Scientist: The target is Shufflon protein B from Salmonella enterica: MCQSGIWQNVGAGNIQVVSVTAEAWRFPSTTAWCPAGKKVTGGGANCFTPGGSIWLVHSTPAGDNGWVATCDTTQNQYATIIVHALCL

The starting design is a 91-residue minibinder: GKKLKLKPKVELLNGKAPKEFIEKLGKEGGEEILKKASDNHLKMVRAARKVLSDKFDIKFVSLTETNDYYDIKMKDKNGNKFLMKYIKEEN

This is the structural model for those sequences.
Amino acid sequence: MCQSGIWQNVGAGNIQVVSVTAEAWRFPSTTAWCPAGKKVTGGGANCFTPGGSIWLVHSTPAGDNGWVATCDTTQNQYATIIVHALCL
Amino acid sequence: GKKLKLKPKVELLNGKAPKEFIEKLGKEGGEEILKKASDNHLKMVRAARKVLSDKFDIKFVSLTETNDYYDIKMKDKNGNKFLMKYIKEEN
Repeated sequence: MCQSGIWQNVGAGNIQVVSVTAEAWRFPSTTAWCPAGKKVTGGGANCFTPGGSIWLVHSTPAGDNGWVATCDTTQNQYATIIVHALCL
Repeated sequence: GKKLKLKPKVELLNGKAPKEFIEKLGKEGGEEILKKASDNHLKMVRAARKVLSDKFDIKFVSLTETNDYYDIKMKDKNGNKFLMKYIKEEN
């Protein structure tokens, strides 16, 4: 990001990763929110199931300061999602 | 991984709970979680889930990890919500 002709260092020098684990029935979903004053620059998620298959059905920015994702267990069970937001 | 330090006070986020219970949850629950885990996201989740359920009949809700800390949110059967925090310190 450039401002007033001065190149600001927006690279990896101050990236903070926020990771949130949550559980839910069939469609675990949660948001990892960046700390105040930081913006999301990337993200991802991982889905865990006690049995069978599980799918990541969406993974996307939440506004400009978080990352939201959802898993689908495809059957009646509890499952776990971990969502990661890369914040700068 | 970094060294973890349990913040001494569990925060009551919503509802009402006896002061003695909150103190016991923090002192005993928080230290027991630390004994079972380390600076590792999934180990913290597993430890929190087990200790809270087995010893306090409290449901694990979520764990948030940043570069500097872990937050554990939890809920009892009456809907009271609590926050426990571990600070990551440099060795």

Where do they meet?

Colleague: Along the target's strands, at Gln16 through Glu23 and around Tyr78, Thr80 and Ile82. The binder's third strand pairs backbone to backbone with target Ser19 and Thr21, while its second helix rests against target Ser19, Thr21, Glu23 and Ile82. All structures and effects on binding here are computed predictions, not measurements.

Scientist: Binder Arg49 forms a salt bridge with target Glu23, and binder Leu63 shares a backbone hydrogen bond with target Thr21. Is binding preserved, improved, or reduced following R49N+L63Y?

Colleague: Greatly reduced, in the prediction. The mutant has no reliable placement on the target. Losing the positive charge or adding a ring to the pairing strand could each be responsible.

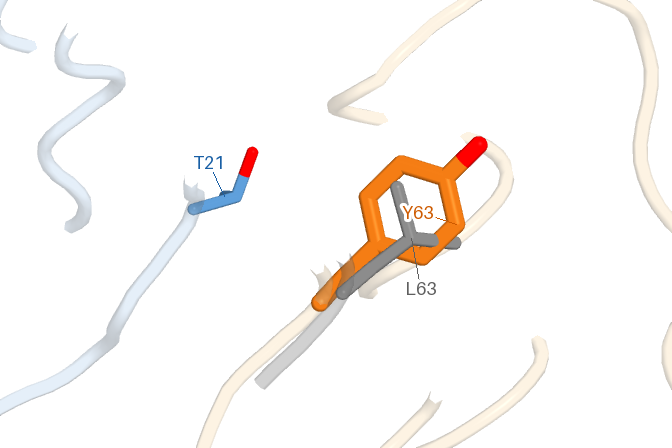
L63Y near target Thr21, with the old side chain gray, the new one orange and the target's residues blue. Throughout, dashed lines are the polar contacts of just the one model drawn; the text counts only contacts that most of the models share.

Scientist: How would binding shift if the binder took on L63Y alone, at that same pairing with target Thr21?

Colleague: It would likely weaken sharply. No convincing complex is predicted even with binder Arg49 intact. Tyrosine offers the same backbone as leucine, so its bulkier side chain is probably the obstacle.

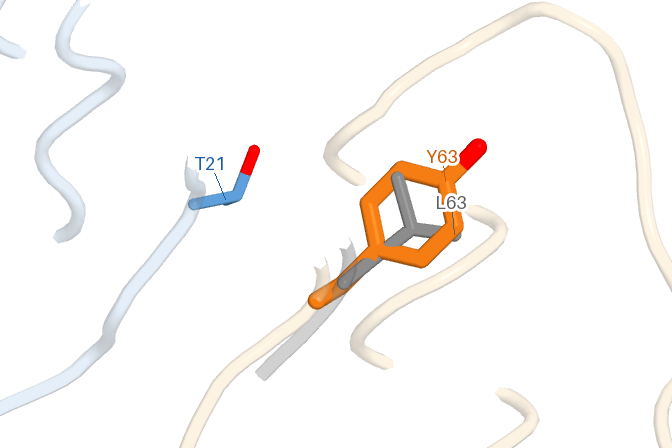
L63Y beside target Thr21.

Scientist: Binder Glu65 pairs with the backbone of target Ser19, and binder Thr66 rests on target Val18. Would ordering E65M+T66I give me a better binder than I have now?

Colleague: No, a much worse one is predicted, with no settled binding position. Both edits make the third strand more hydrophobic, which may not suit this stretch, but their effects can't be separated.

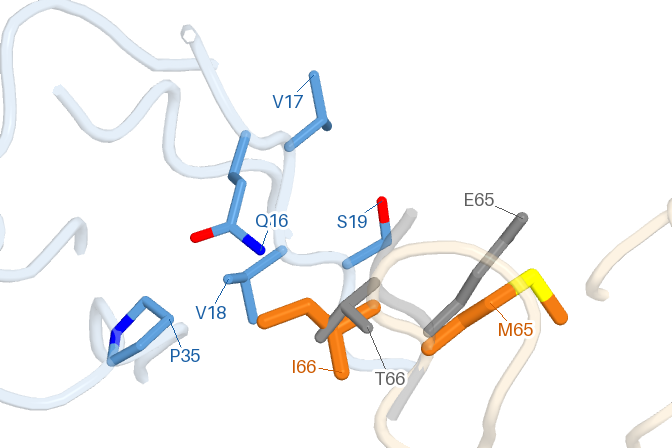
E65M+T66I with target Gln16, Val17, Val18, Ser19 and Pro35.

Scientist: Binder Thr64 lies against target Val20, and Asn67, in the binder's following loop, against target Gln16. Does the T64V+N67V mutant retain less affinity than the parent sequence?

Colleague: Yes, far less is predicted, and its placement is uncertain. Valine is close to both residues in size, so the loss of their polar groups is a plausible cause.

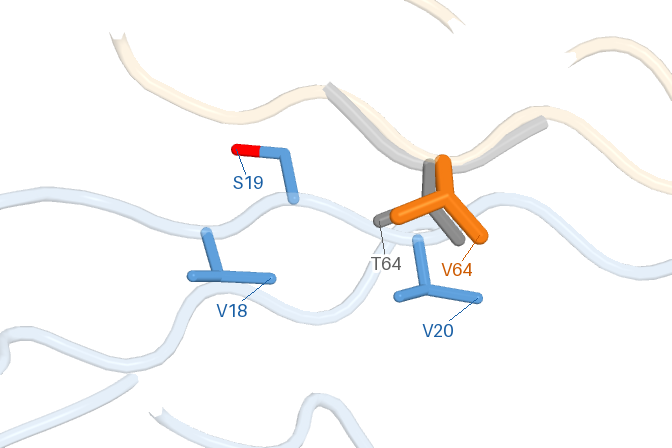
T64V with target Val18, Ser19 and Val20.

Scientist: Binder Val45 sits against target Thr21, which binder Ser62 just grazes, and binder Arg49 pairs with target Glu23. Would V45S+R49Y+S62L be a gain or a loss for binding?

Colleague: A large predicted loss, with no dependable complex. The helix gives up a hydrophobic side chain and a charge while the strand gains bulk, and any of these might hurt.

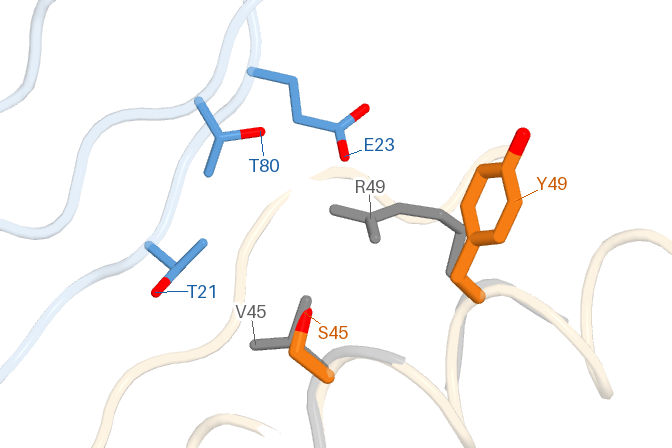
V45S+R49Y laid onto the parent's pose, with target Thr21, Glu23 and Thr80.

Scientist: Lys59, on the binder's third strand, has no lasting contact with the target. Is binding preserved, improved, or reduced following K59R?

Colleague: Improved, by prediction, so this becomes the parent sequence. The new arginine brushes target Glu23. Its longer reach and broad charged group may suit that carboxylate, though so light a contact explains little.

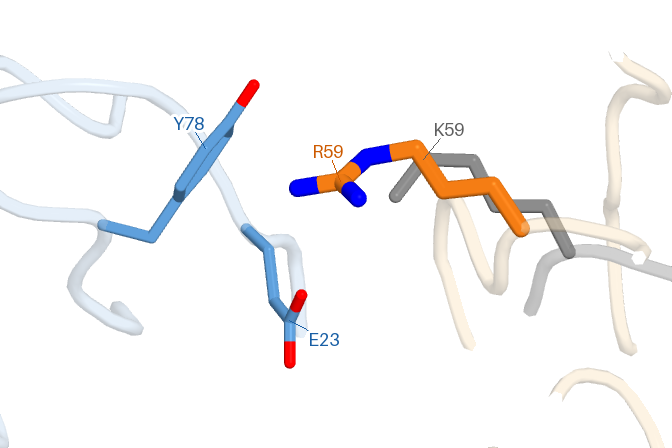
K59R with target Glu23 and Tyr78.

Scientist: Binder Val45 and Leu63 both meet target Thr21, through packing and a backbone hydrogen bond respectively. How would binding shift with V45A+L63F?

Colleague: It is expected to weaken greatly, leaving no clear docking position. A ring at 63 may again be the trouble, although alanine at 45 could also cost helix packing.

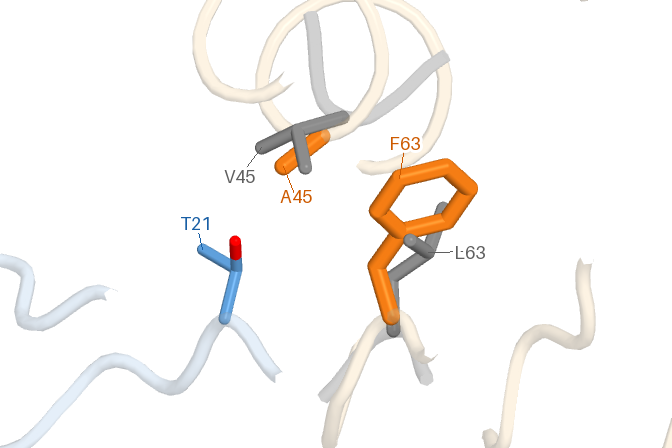
V45A+L63F around target Thr21.

Scientist: Target Glu23 has a salt bridge to binder Arg49 and a backbone bond to binder Val61, while binder Glu65 pairs with target Ser19. Would ordering R49K+V61W+E65Y give me a better binder?

Colleague: No, it is modelled as far worse, without a trustworthy pose. Lysine keeps the charge, so I suspect the aromatics on the pairing strand, though arginine's geometry may matter too.

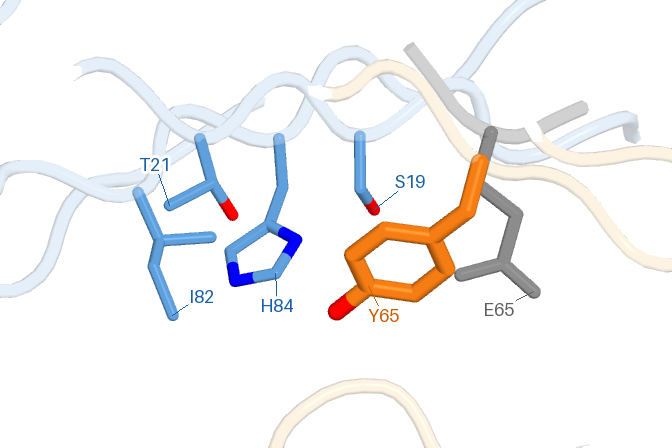
E65Y with target Ser19, Thr21, Ile82 and His84.

Scientist: Binder Arg59 brushes target Glu23, binder Phe60 leans on that same residue, and binder Ser62 now rests on target Ala22. Does R59P+F60Y+S62M retain less affinity than the parent sequence?

Colleague: Yes, its computed affinity is much lower, and no definite arrangement emerges. Proline removes a charge and a backbone hydrogen bond donor and could distort the strand, while the other edits might crowd it.

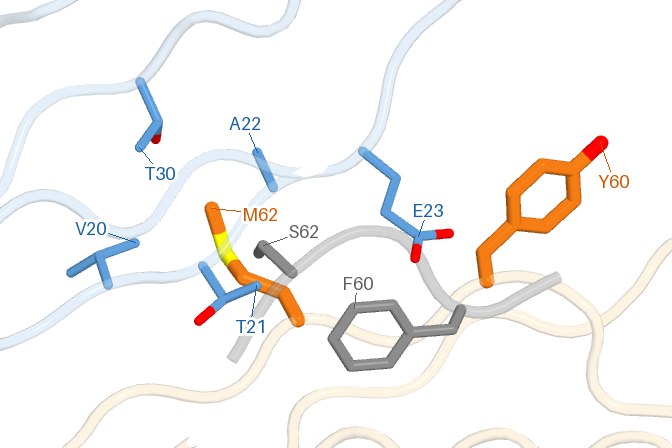
F60Y+S62M with target Val20, Thr21, Ala22, Glu23 and Thr30.

Scientist: Binder Ser62 touches target Ala22, binder Leu63 pairs with target Thr21, and binder Asn67 now only skims target Gln16 and Val17. Would S62A+L63I+N67D be a gain or a loss?

Colleague: A predicted gain, and all three edits carry forward. Binder Ala62 lightly touches target Val20 and Thr21, Ile63 keeps the backbone bond, and Asp67 settles against target Gln16. Binder Arg59 gains a salt bridge to target Glu23, and binder Phe60 reaches target Thr21. In exchange, binder His41 leaves target Val20, and binder Val61 loses its backbone bond to target Glu23. Isoleucine's preference for strands may help the seating, but no single edit can be credited.

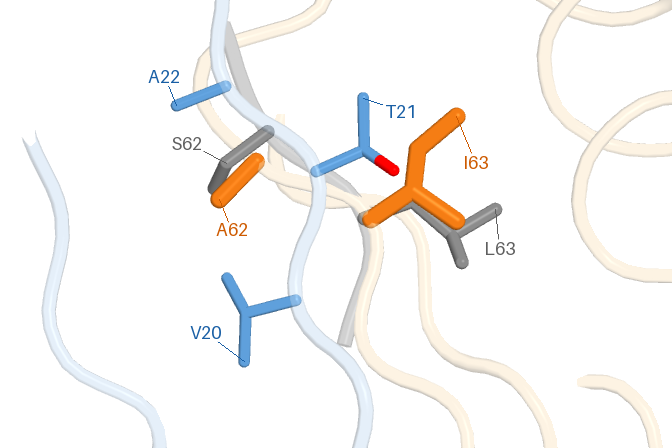
S62A+L63I with target Val20, Thr21 and Ala22.

Scientist: Binder Ala62 makes only that light contact with target Val20 and Thr21. How would binding shift with A62L?

Colleague: It is predicted to weaken severely, with no credible docking. This isolates position 62, and suggests there is room for serine or alanine but not for a large side chain.

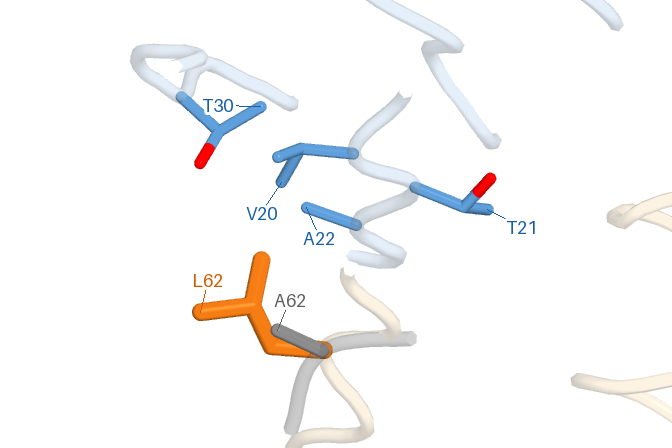
A62L with target Val20, Thr21, Ala22 and Thr30.

Scientist: Leu42, on the binder's second helix, contacts target Ile82, while Lys81, on its fifth strand, has no persistent target contact. Would ordering L42A+K81E give me a better binder?

Colleague: Yes, a better one is predicted, and it becomes the parent sequence. Neither new residue holds a target contact, and binder His41 stops packing against target Thr21, so the contacts don't explain the gain. Either edit could be responsible.

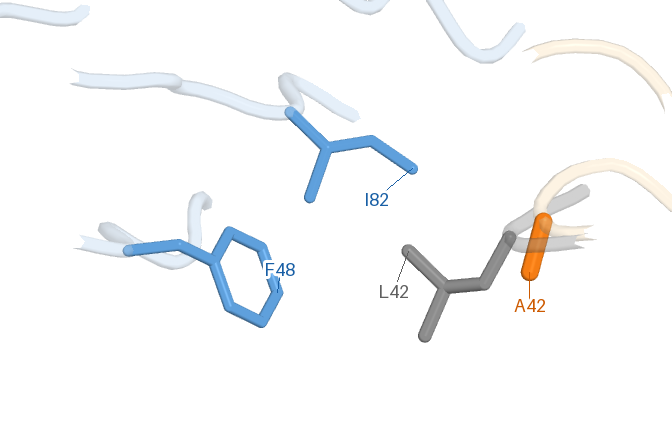
L42A with target Phe48 and Ile82.

Scientist: Binder Arg49 bridges to target Glu23, binder Glu65 pairs with target Ser19, and binder Asp67 touches target Gln16. Does R49Q+E65F+D67Y retain less affinity than the parent sequence?

Colleague: Yes, far less in the prediction, and it can't be placed reliably. Glutamine cannot form the salt bridge, and the rings replace acidic side chains with bulk, so several causes are plausible.

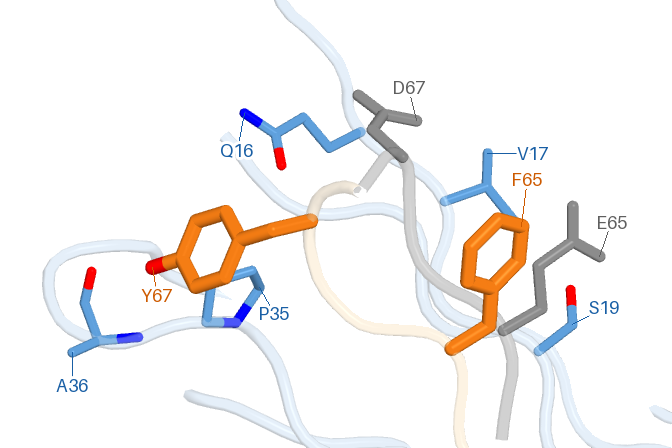
E65F+D67Y laid onto the parent's pose, with target Gln16, Val17, Ser19, Pro35 and Ala36.

Scientist: Val51, on the binder's second helix, has no regular contact with the target. Would V51I be a gain or a loss?

Colleague: A large computed loss. Isoleucine makes no steady target contact either, so the interface offers no explanation. The extra carbon might disturb the binder's own packing.

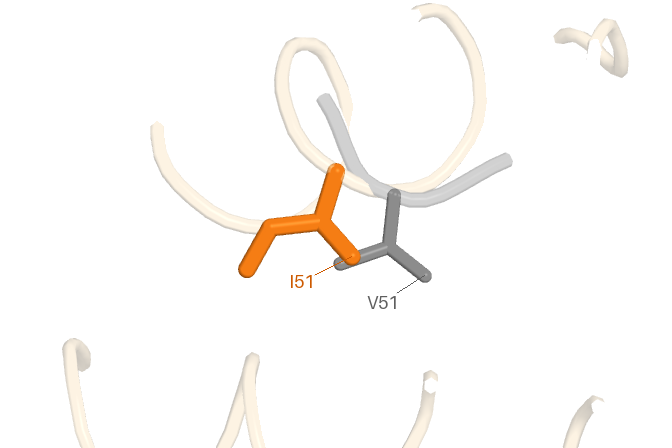
V51I, with no target residue close enough to draw.

Scientist: Binder Asp54, on the same helix, also lacks a stable target contact. Is binding preserved, improved, or reduced following V51I+D54E?

Colleague: Reduced, though the predicted drop is smaller than for V51I alone. Neither new residue engages the target. Glutamate may partly offset the isoleucine within the helix, but the contacts don't show how.

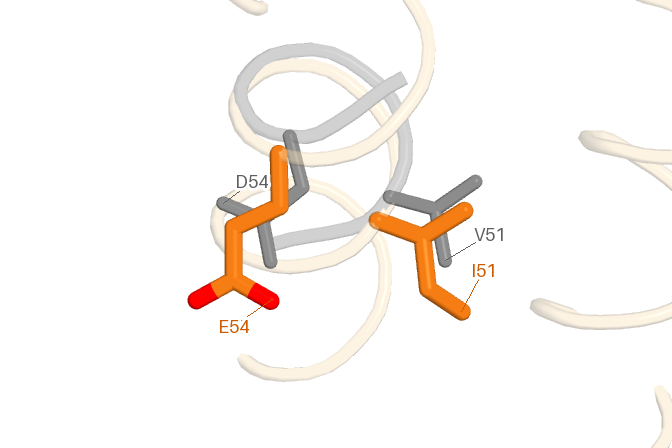
V51I+D54E, with no target residue near enough to show.

Scientist: Binder Arg49 pairs with target Glu23, binder Ala62 grazes target Val20 and Thr21, and binder Thr64 rests on target Val20. How would binding shift with R49N+A62L+T64S?

Colleague: It is expected to weaken drastically, with no well-defined complex. A62L was enough to do that in an earlier parent, so this says little about the other edits.

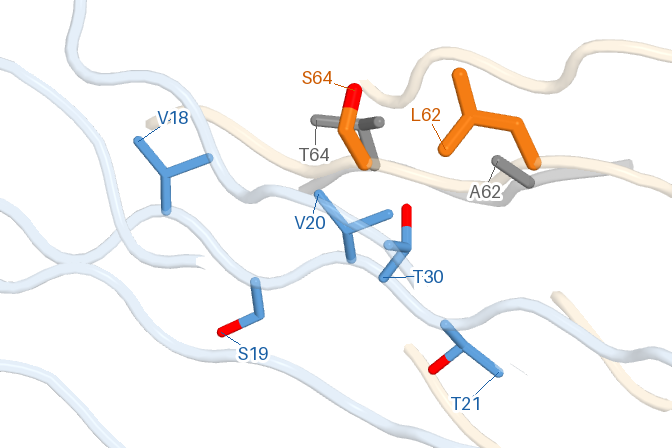
A62L+T64S laid onto the parent's pose, with target Val18, Ser19, Val20, Thr21 and Thr30.

Scientist: Would ordering D54E alone, where the aspartate has no lasting target contact, give me a better binder?

Colleague: No, a roughly equivalent one is predicted, so the parent sequence stays. Binder Glu54 remains off the interface, and binder His41 regains its packing against target Thr21 without evident benefit. Either acid seems acceptable here.

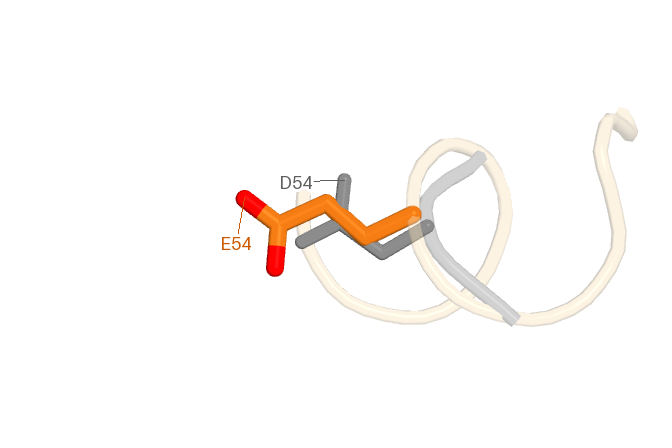
D54E, with no target residue within drawing range.

Scientist: Which design comes out best overall?

Colleague: The one carrying L42A+K59R+S62A+L63I+N67D+K81E, which has a confidently modelled interface and is predicted to bind far better than the start: GKKLKLKPKVELLNGKAPKEFIEKLGKEGGEEILKKASDNHAKMVRAARKVLSDKFDIRFVAITETDDYYDIKMKDKNGNEFLMKYIKEEN

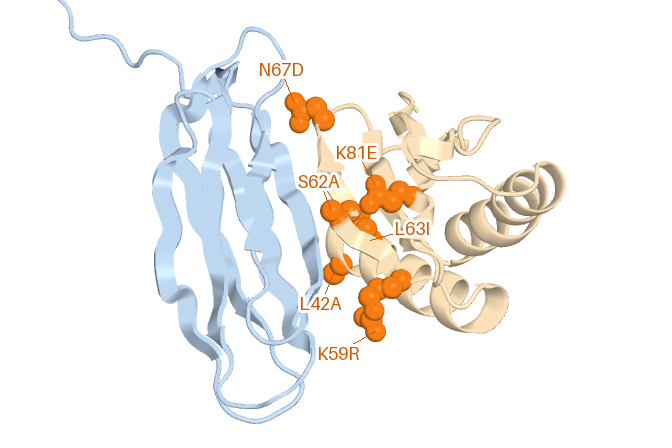
The whole final complex, with the target pale blue, the binder pale orange and side chains that differ from the start as orange spheres.

Scientist: So what does this target want from a binder?

Colleague: The predictions favor a strand that pairs with the target's own, through backbone bonds from binder Ile63 to target Thr21 and from binder Glu65 to target Ser19. Position 63 suits an aliphatic side chain, leucine or isoleucine, and position 62 a small one, serine or alanine. Binder Phe60 covers target Thr21 through Glu23. Further along, the binder's polar Thr64, Thr66 and Asp67 meet target Val20, Val18 and Gln16 respectively.

They also favor positive charge around target Glu23, supplied by binder Arg49 and Arg59, the latter also lying against target Tyr78. From the helix, binder Val45 contacts target Thr21, while binder His41 hydrogen bonds to that threonine and rests on target Ser19 and Ile82. Leucine at binder position 42 appears dispensable.

The clearest things to avoid in the binder are tyrosine at 63, leucine at 62 and, away from the interface, isoleucine at 51, since each alone brings a large predicted loss. Replacing Arg49 or Val45, putting proline at 59, or making positions 64 through 67 more hydrophobic also looks unfavorable, though that evidence comes only from combined edits.